# Designing a nanobody against an AraC/XylS-type helix-turn-helix protein

The target is an HTH AraC/XylS-type domain-containing protein from Nostocales cyanobacteria, and the sequence used may be just one domain of it.

Target sequence: MLEEMSQENSYSNLVIQAISQHLKGEVPAIKTIAHNLATSVRNLQRELQTEGTSYQQLLDATRKELALRHLKKTDTPIHDVAFLLGFSEPSAFHRAFKRWTGKTPGAYRYVDC

The site is mostly helical, with loops at its edges, and mixes hydrophobic, polar and charged side chains. The binder is a 125-residue nanobody that approaches it with all three CDR loops.

Starting nanobody: QVQLVESGGGSVQAGGSLRLSCAASGSTFGISALGWFRQAPGKEREGVAALRPSFGLTYYANSVKGRFTVSLDNAKNTVYLQMNSLKPEDTALYYCAAVDNLPVRVLRPSDYAYWGQGTQVTVSA

Backbone model:
């Protein structure tokens, strides 16, 4: 079982989990996540590169996924969703969300449900 | 409420290949991981392969790495498992599963919420 679970414990999967737990109004620095995983920043970067990704790619995709969940599963105002995900202003969130999904946060929440 | 329907199972000789399909329908928006699991008689269900669509990442159990490939066709909402160099030990009922929870152990069956009915794969010596 543990040997068959080795891929489950890949750094990419652990980083996604850690980002989702630490993203509470501020974008977690890679050093914060590396500390959480008991490894160095350099080693974390190396392992993620071996897995075909990077911290920034995982952070961006995790912020996207969390945005989708907040908009689908809560009534949290769109402006507050932006701040919870570490955007300094709502317009930055709107631009990022449209880049990620092709839709505005409002169109996603109120039209597609 | 995502619905999953597997197909493509069957019987093959050792060394052969099969391609399993899992058609996803219903409310697929927000699914964070899609995976293939298998259960042989008398054994616990185990993770085989999984992917995270939004991250472009794939994961494999050590026992199938290099032989199996998981992929997703977004236009058809269909997940595939290409199984090459099949061994008798790969004989099992194969399940497709999905989850909409971001913190997930992608090869752990207990973390998945939505399951298909399963498709039988039998590999003869």
């Amino acid at each position: 079982m543990l040997e068959e679970m080795s891929q489950e414990n890949s750094y990419s999967n652990l980083v996604i989990q850690a980002i989702s737990q630490h993203l509470k109004g501020e974008v977690p620095a890679i050093k914060t996540i590396a500390h959480n995983l008991a490894t160095s920043v350099r080693n974390l970067q190396r392992e993620l590169q071996t897995e075909g990704t990077s911290y920034q790619q995982l952070l961006d995709a995790t912020r996207k996924e969390l945005a989708l969940r907040h908009l689908k599963k809560t009534d949290t105002p769109i402006h507050d969703v932006a701040f919870l995900l570490g955007f300094s202003e709502p317009s930055a969130f709107h631009r990022a969300f449209k880049r990620w999904t092709g839709k505005t946060p409002g169109a996603y929440r109120y039209v597609d449900c | 409420q995502v619905q999953l329907v597997e197909s493509g199972g069957g019987s093959v000789q050792a060394g052969g290949s099969l391609r399993l399909s899992c058609a996803a329908s219903g409310s697929t928006f927000g699914i964070s991981a899609l995976g293939w699991f298998r259960q042989a008689p008398g054994k616990e269900r185990e993770g085989v392969a999984a992917l995270r669509p939004s991250f472009g990442l794939t994961y494999y159990a050590n026992s199938v790495k290099g032989r199996f490939t998981v992929s997703l066709d977004n236009a058809k909402n269909t997940v595939y498992l290409q199984m090459n160099s099949l061994k008798p030990e790969d004989t099992a009922l194969y399940y497709c599963a999905a989850v909409d929870n971001l913190p997930v152990r992608v090869l752990r069956p207990s973390d998945y919420a939505y399951w298909g009915q399963g498709t039988q794969v039998t590999v003869s010596a």

Residues are numbered sequentially along each chain, not by an antibody scheme. Every structure and binding verdict here comes from computation rather than experiment. Each trial is compared with the reference, the best design so far, and its changes are carried forward only if it becomes the new reference.

## Trial 1: D100P

In CDR3, Asp100 forms a salt bridge with target Lys73 and a backbone hydrogen bond with target Arg69. Changing it to proline is expected to hurt. The backbone bond survives and binder Leu107 reaches target Gln7, but the salt bridge disappears. Losing that charge pair is the likely cost.

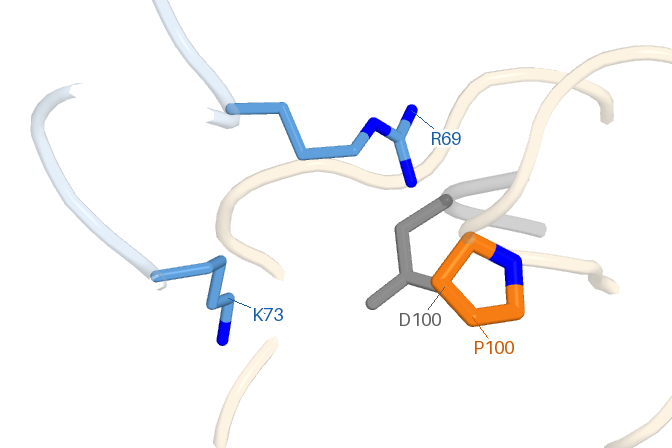
D100P beside target Arg69 and Lys73, with the old side chain gray, the new one orange and target residues blue. Each close-up shows one of several predicted models, with close polar atoms joined by dashes; the text goes by what most predictions agree on, which may be fewer bonds.

## Trial 2: R105N

Arg105, also in CDR3, pairs with target Glu8 and becomes asparagine. The change is predicted to be neutral, so the reference stays. Asn105 still touches Glu8, while binder Phe29 gains target Cys113 and binder Val106 leaves target Asn13. The salt bridge apparently adds little, perhaps because Glu8 lies in a loop where water can compete for it.

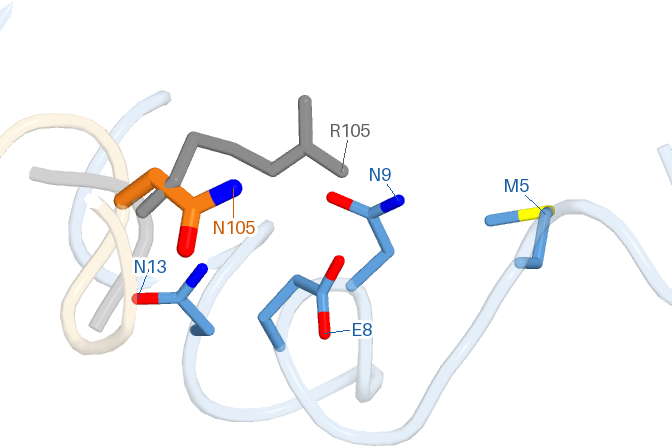
R105N with target Met5, Glu8, Asn9 and Asn13.

## Trial 3: N101E

Asn101 in CDR3 only grazes target Arg69. With glutamate here, the nanobody is expected to be a stronger binder and becomes the reference. Glu101 lies against Arg69 and forms a salt bridge, and binder Ser32 gains a hydrogen bond to target Glu65. Extra reach and a complementary charge probably explain the gain.

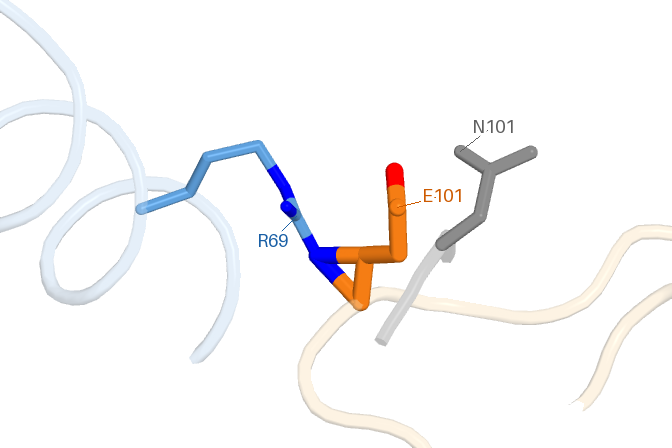
N101E next to target Arg69.

## Trial 4: S54L

Ser54 in CDR2 hydrogen-bonds to target Lys64 and Glu65. Substituting leucine is predicted to destabilize the complex. Leu54 touches both residues but can make neither side-chain bond. Binder Ser32 gains a bond to target Arg69, while binder Phe55 loses Glu65 and Glu101 loses its salt bridge. A small hydroxyl seems to suit these charged neighbors better than a hydrocarbon does.

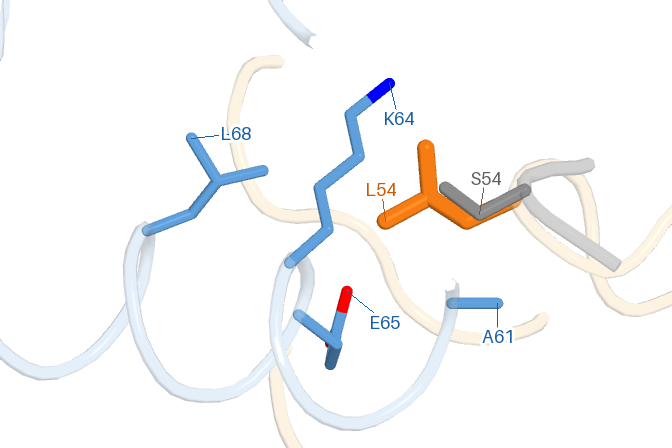
S54L with target Ala61, Lys64, Glu65 and Leu68.

## Trial 5: S32G

Glycine replaces Ser32, the CDR1 residue bonded to target Glu65. The design is predicted to bind much worse. Gly32 merely brushes target Arg69, the binder's Glu101 salt bridge breaks, and its Leu102 leaves target Ile16. New contacts from binder Gly30 and Val104 do not compensate. The serine probably both anchors Glu65 and helps position the neighboring CDR3.

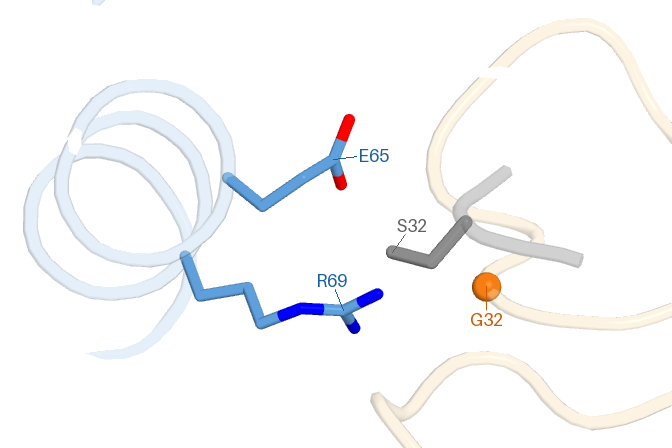
S32G with target Glu65 and Arg69.

## Trial 6: F55E and E101S

Phe55 in CDR2 nestles among target Ile16, Leu58, Ala61, Thr62 and Glu65, and binder Glu101 pairs with target Arg69. They become glutamate and serine, respectively. Together the changes are expected to hurt severely. No reliable binding geometry emerges, so there are no new contacts to read. Placing a charge in a largely hydrophobic patch is plausibly costly, but this trial cannot separate the two effects.

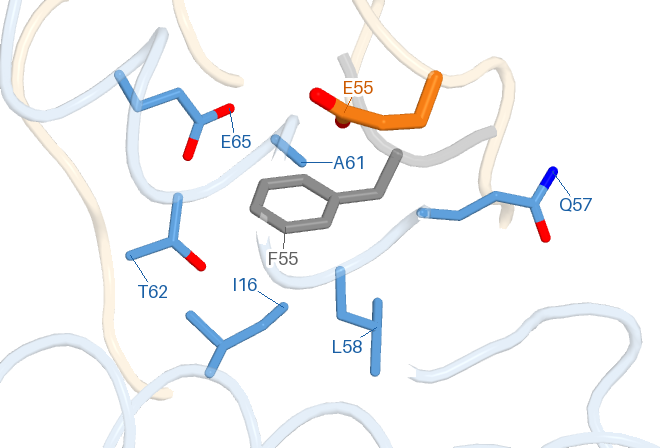
F55E with target Ile16, Gln57, Leu58, Ala61, Thr62 and Glu65.

## Trial 7: T58S

Thr58 in CDR2 has no consistent contact with the target. Trimming it to serine is predicted to be beneficial, and this design becomes the reference. Ser58 makes no lasting contact either, so the contacts do not explain the gain.

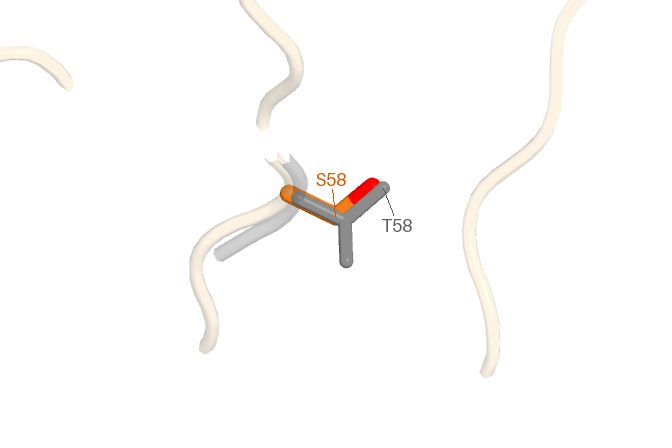
T58S, with no target residue close enough to be drawn.

## Trial 8: L57E

Leu57 in CDR2 rests against target Thr53. Glutamate in its place is predicted to be strongly deleterious. The model no longer settles on a dependable complex. Lost hydrophobic contact and repulsion from nearby target Glu51 are both possible causes.

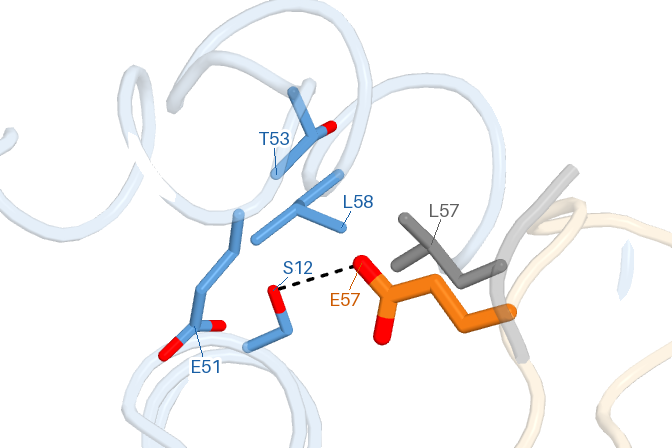
L57E with target Ser12, Glu51, Thr53 and Leu58.

## Trial 9: E101S

In the current reference model, binder Glu101 makes only slight contact with target Arg69. Changed to serine, this time alone, it gives a design that is expected to be a weaker binder. Ser101 is similarly peripheral, and binder Ser54 loses its packing against target Lys64. The negative charge may be useful even without a close salt bridge, since electrostatic attraction acts at a distance.

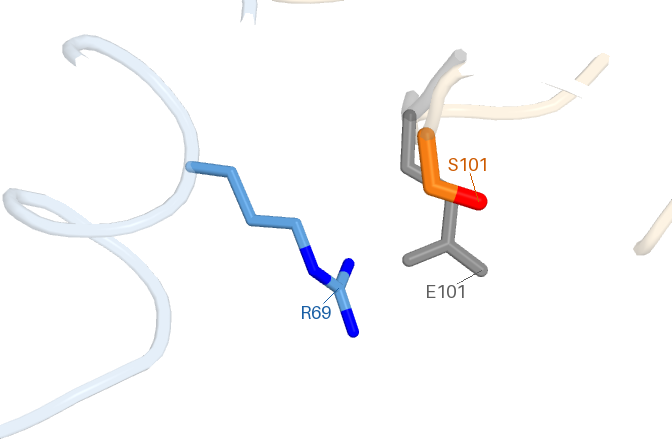
E101S near target Arg69.

## Trial 10: F55L

Leucine replaces binder Phe55, whose ring spans the target patch from Ile16 to Glu65. This is predicted to destabilize the complex greatly. Leu55 keeps target Leu58 and Ala61 and adds Gln57, but loses Ile16, Thr62 and Glu65. Binder Leu102 picks up Thr62, while binder Ser54 loses its hydrogen bonds. Hydrophobicity alone seems insufficient: the broad ring probably fills the patch and steadies its neighbor.

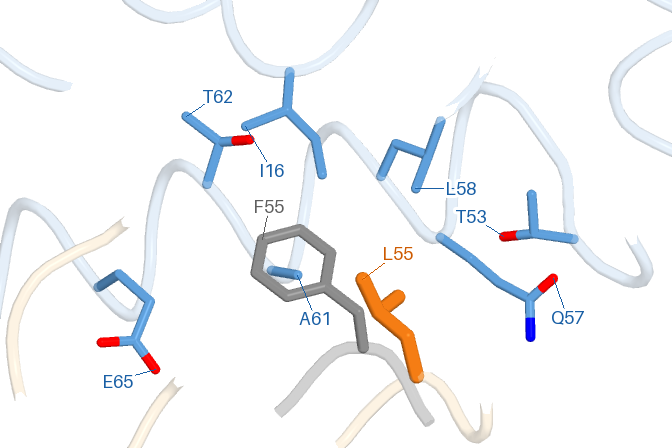
F55L with target Ile16, Leu58, Ala61, Thr62, Glu65 and their neighbors.

## Trial 11: F55V and L57Y

Binder Phe55, on that same patch, shrinks to valine, while binder Leu57, against target Thr53, grows to tyrosine. The pair is predicted to bind far worse. No trustworthy arrangement of the chains is found. An aromatic ring two positions along does not appear to replace Phe55, though tyrosine's own effect is not isolated.

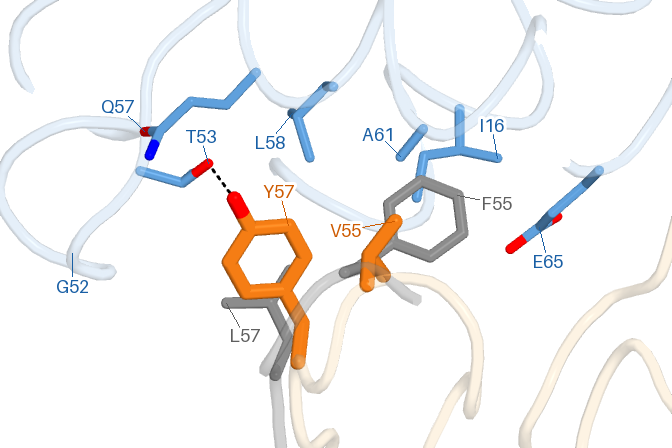
F55V and L57Y with target residues including Ile16, Thr53, Leu58 and Ala61.

## Trial 12: S32M and L102G

Binder Ser32, bonded to target Glu65, becomes methionine, and Leu102 in CDR3, touching target Ile16 and Glu65, becomes glycine. The combination is expected to hurt badly. Met32 lies against target Glu65 and Leu68, Gly102 only skims Arg69, and the nanobody shifts. Binder Arg52 leaves target Asn13 and Ile16 for a salt bridge with Glu65. Added bulk at one position and a gap at the other could each disturb the fit.

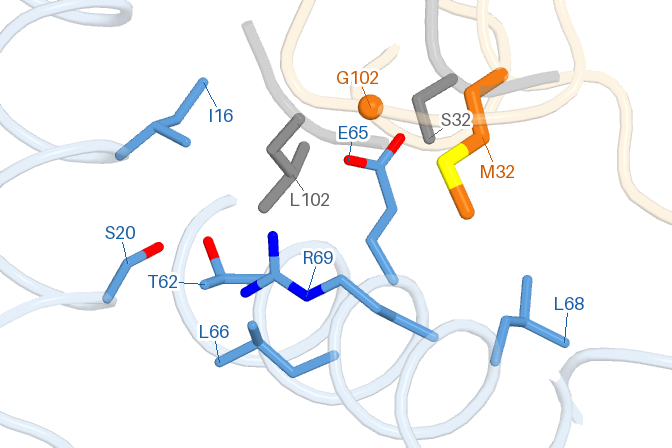
S32M and L102G with target residues including Ile16, Glu65, Leu68 and Arg69.

## Trial 13: E101Q

Binder Glu101, loosely adjacent to target Arg69, becomes glutamine, which has nearly the same shape but no charge. The result is expected to be a much weaker binder. Gln101 hardly contacts Arg69, binder Ser54 loses target Lys64, and binder Leu102 loses target Ile16. Since asparagine, serine and glutamine all trail glutamate here, charge is the likeliest explanation.

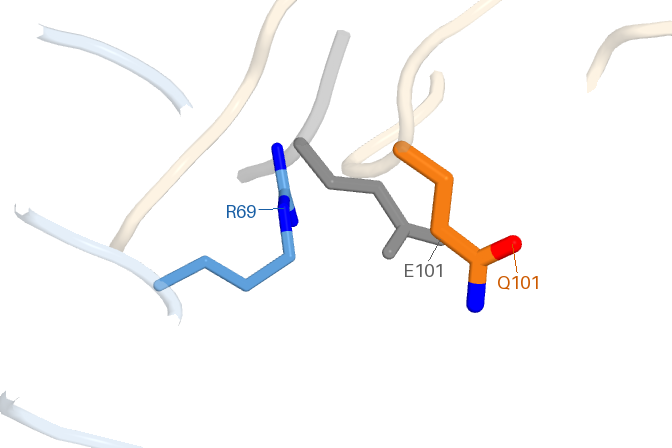
E101Q beside target Arg69.

## Trial 14: R52K

Arg52 in CDR2 hydrogen-bonds to target Asn13 and leans on Ile16. Lysine preserves its charge, yet is predicted to be highly deleterious. Lys52 keeps the Asn13 bond but loses Ile16. Binder Tyr59 loses its bond to target Ser12, although binder Leu107 gains a backbone bond to target Glu8. Positive charge alone is apparently not what matters here, and lysine may fit its surroundings poorly.

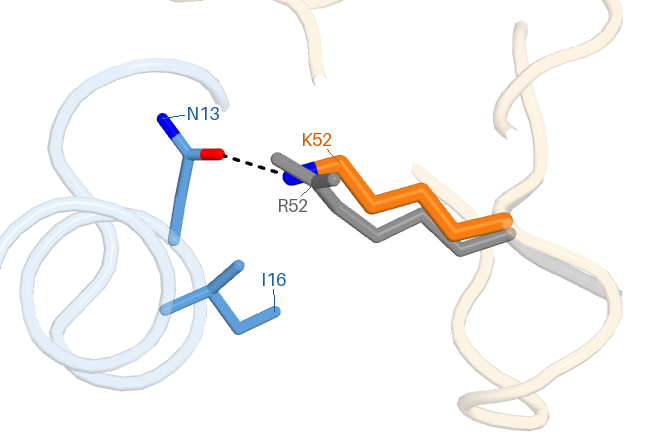
R52K with target Asn13 and Ile16.

## Trial 15: F55Y

Tyrosine adds a hydroxyl to binder Phe55, on the patch around target Leu58. The design is predicted to bind worse. Tyr55 retains the ring's contacts and adds a hydrogen bond to target Thr62, and binder Glu101 and Arg108 gain salt bridges. However, the bonds from binder Ser32 to target Glu65 and binder Ser54 to target Lys64 are lost. Accommodating the hydroxyl may nudge the loops out of place, so added contacts need not mean a better design.

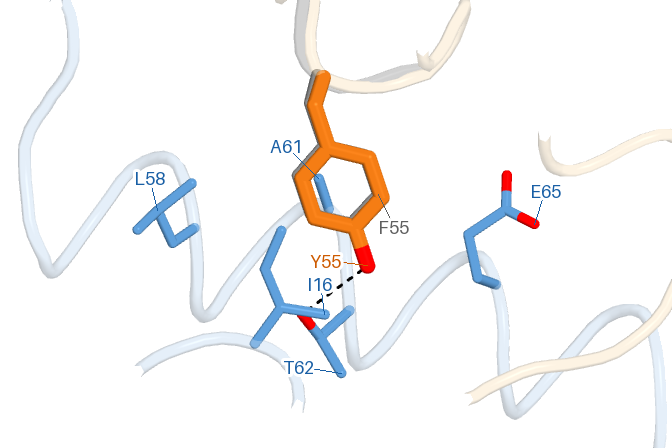
F55Y with target Ile16, Leu58, Ala61, Thr62 and Glu65.

## Trial 16: G30H and R52L

Gly30 in CDR1, in faint contact with target Tyr108, becomes histidine. Binder Arg52, which touches target Asn13 and Ile16, becomes leucine. Together they are predicted to stabilize the complex, and both enter the reference.

His30 hydrogen-bonds to target Glu65 and lies against it and Leu68, while Leu52 just grazes Ile16. Binder Thr28 now engages target Cys113, and binder Leu107 gains a backbone bond to target Glu8. Binder Phe29 and Leu102 lose some packing. The new CDR1 contacts offer a plausible explanation, but neither change is tested alone, so the credit belongs to the pair.

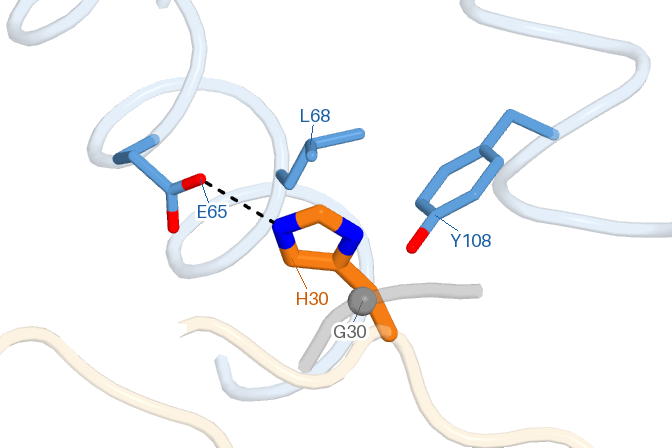
G30H with target Glu65, Leu68 and Tyr108.

## Trial 17: S32F and L102W

Binder Ser32 bonds to target Glu65, and binder Leu102 rests against the same residue. They become phenylalanine and tryptophan, respectively, which is expected to hurt greatly. Both rings contact Glu65 and Trp102 reaches target Ile16, but the nanobody moves. CDR2 picks up target Asn9, and binder Thr28 loses target Cys113. Crowding and the missing serine hydroxyl are plausible causes that cannot be separated here.

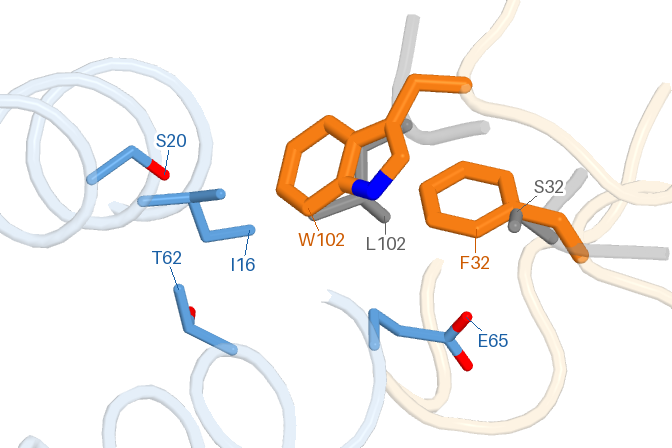
S32F and L102W with target Ile16, Ser20, Thr62 and Glu65.

## Trial 18: D100L

Binder Asp100 still forms its salt bridge with target Lys73. With leucine instead, the design is predicted to bind much worse. Leu100 finds no stable partner. Binder Phe29 regains target Tyr108, but binder Thr28 loses target Cys113 and binder His30 loses its bond to target Glu65. As with proline, removing the negative charge is the likely problem.

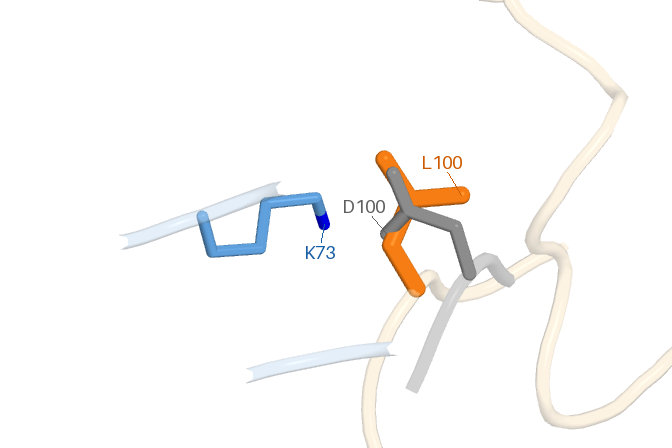
D100L near target Lys73.

## The best design and what the target wants

The best design comes from trial 16 and carries G30H, R52L, T58S and N101E. It is expected to be a much stronger binder than the starting nanobody, and its interface is modelled with confidence.

Final nanobody: QVQLVESGGGSVQAGGSLRLSCAASGSTFHISALGWFRQAPGKEREGVAALLPSFGLSYYANSVKGRFTVSLDNAKNTVYLQMNSLKPEDTALYYCAAVDELPVRVLRPSDYAYWGQGTQVTVSA

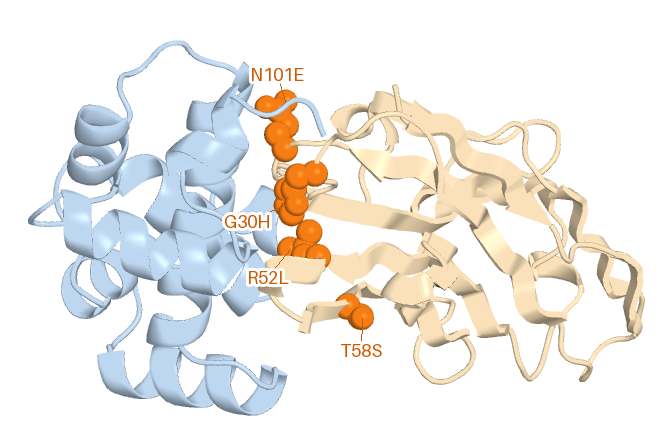
The final complex, with the target pale blue, the binder pale orange and side chains that differ from the start as orange spheres.

The predictions favor phenylalanine at binder position 55, covering target Ile16, Leu58, Ala61 and Thr62, with Leu57 alongside on target Thr53. Around target Glu65, they favor small hydroxyl side chains at binder positions 32 and 54, the latter also bonding to target Lys64. Acidic residues at binder positions 100 and 101 complement target Lys73 and Arg69.

His30 and Leu52 in the binder are favored as a pair, and Ser58 for reasons the contacts leave open. Binder Leu102 is worth keeping, although it is only varied together with position 32. Binder position 105 tolerates losing its charge.

The predictions argue against shrinking or hydroxylating the binder's Phe55 ring, putting glutamate at 57 or lysine at 52, removing the hydroxyls at 32 and 54, and neutralizing 100 or 101. Overall, they favor a well-fitted aromatic anchor, compact hydrogen-bonding neighbors and negative charge facing the target's basic patch.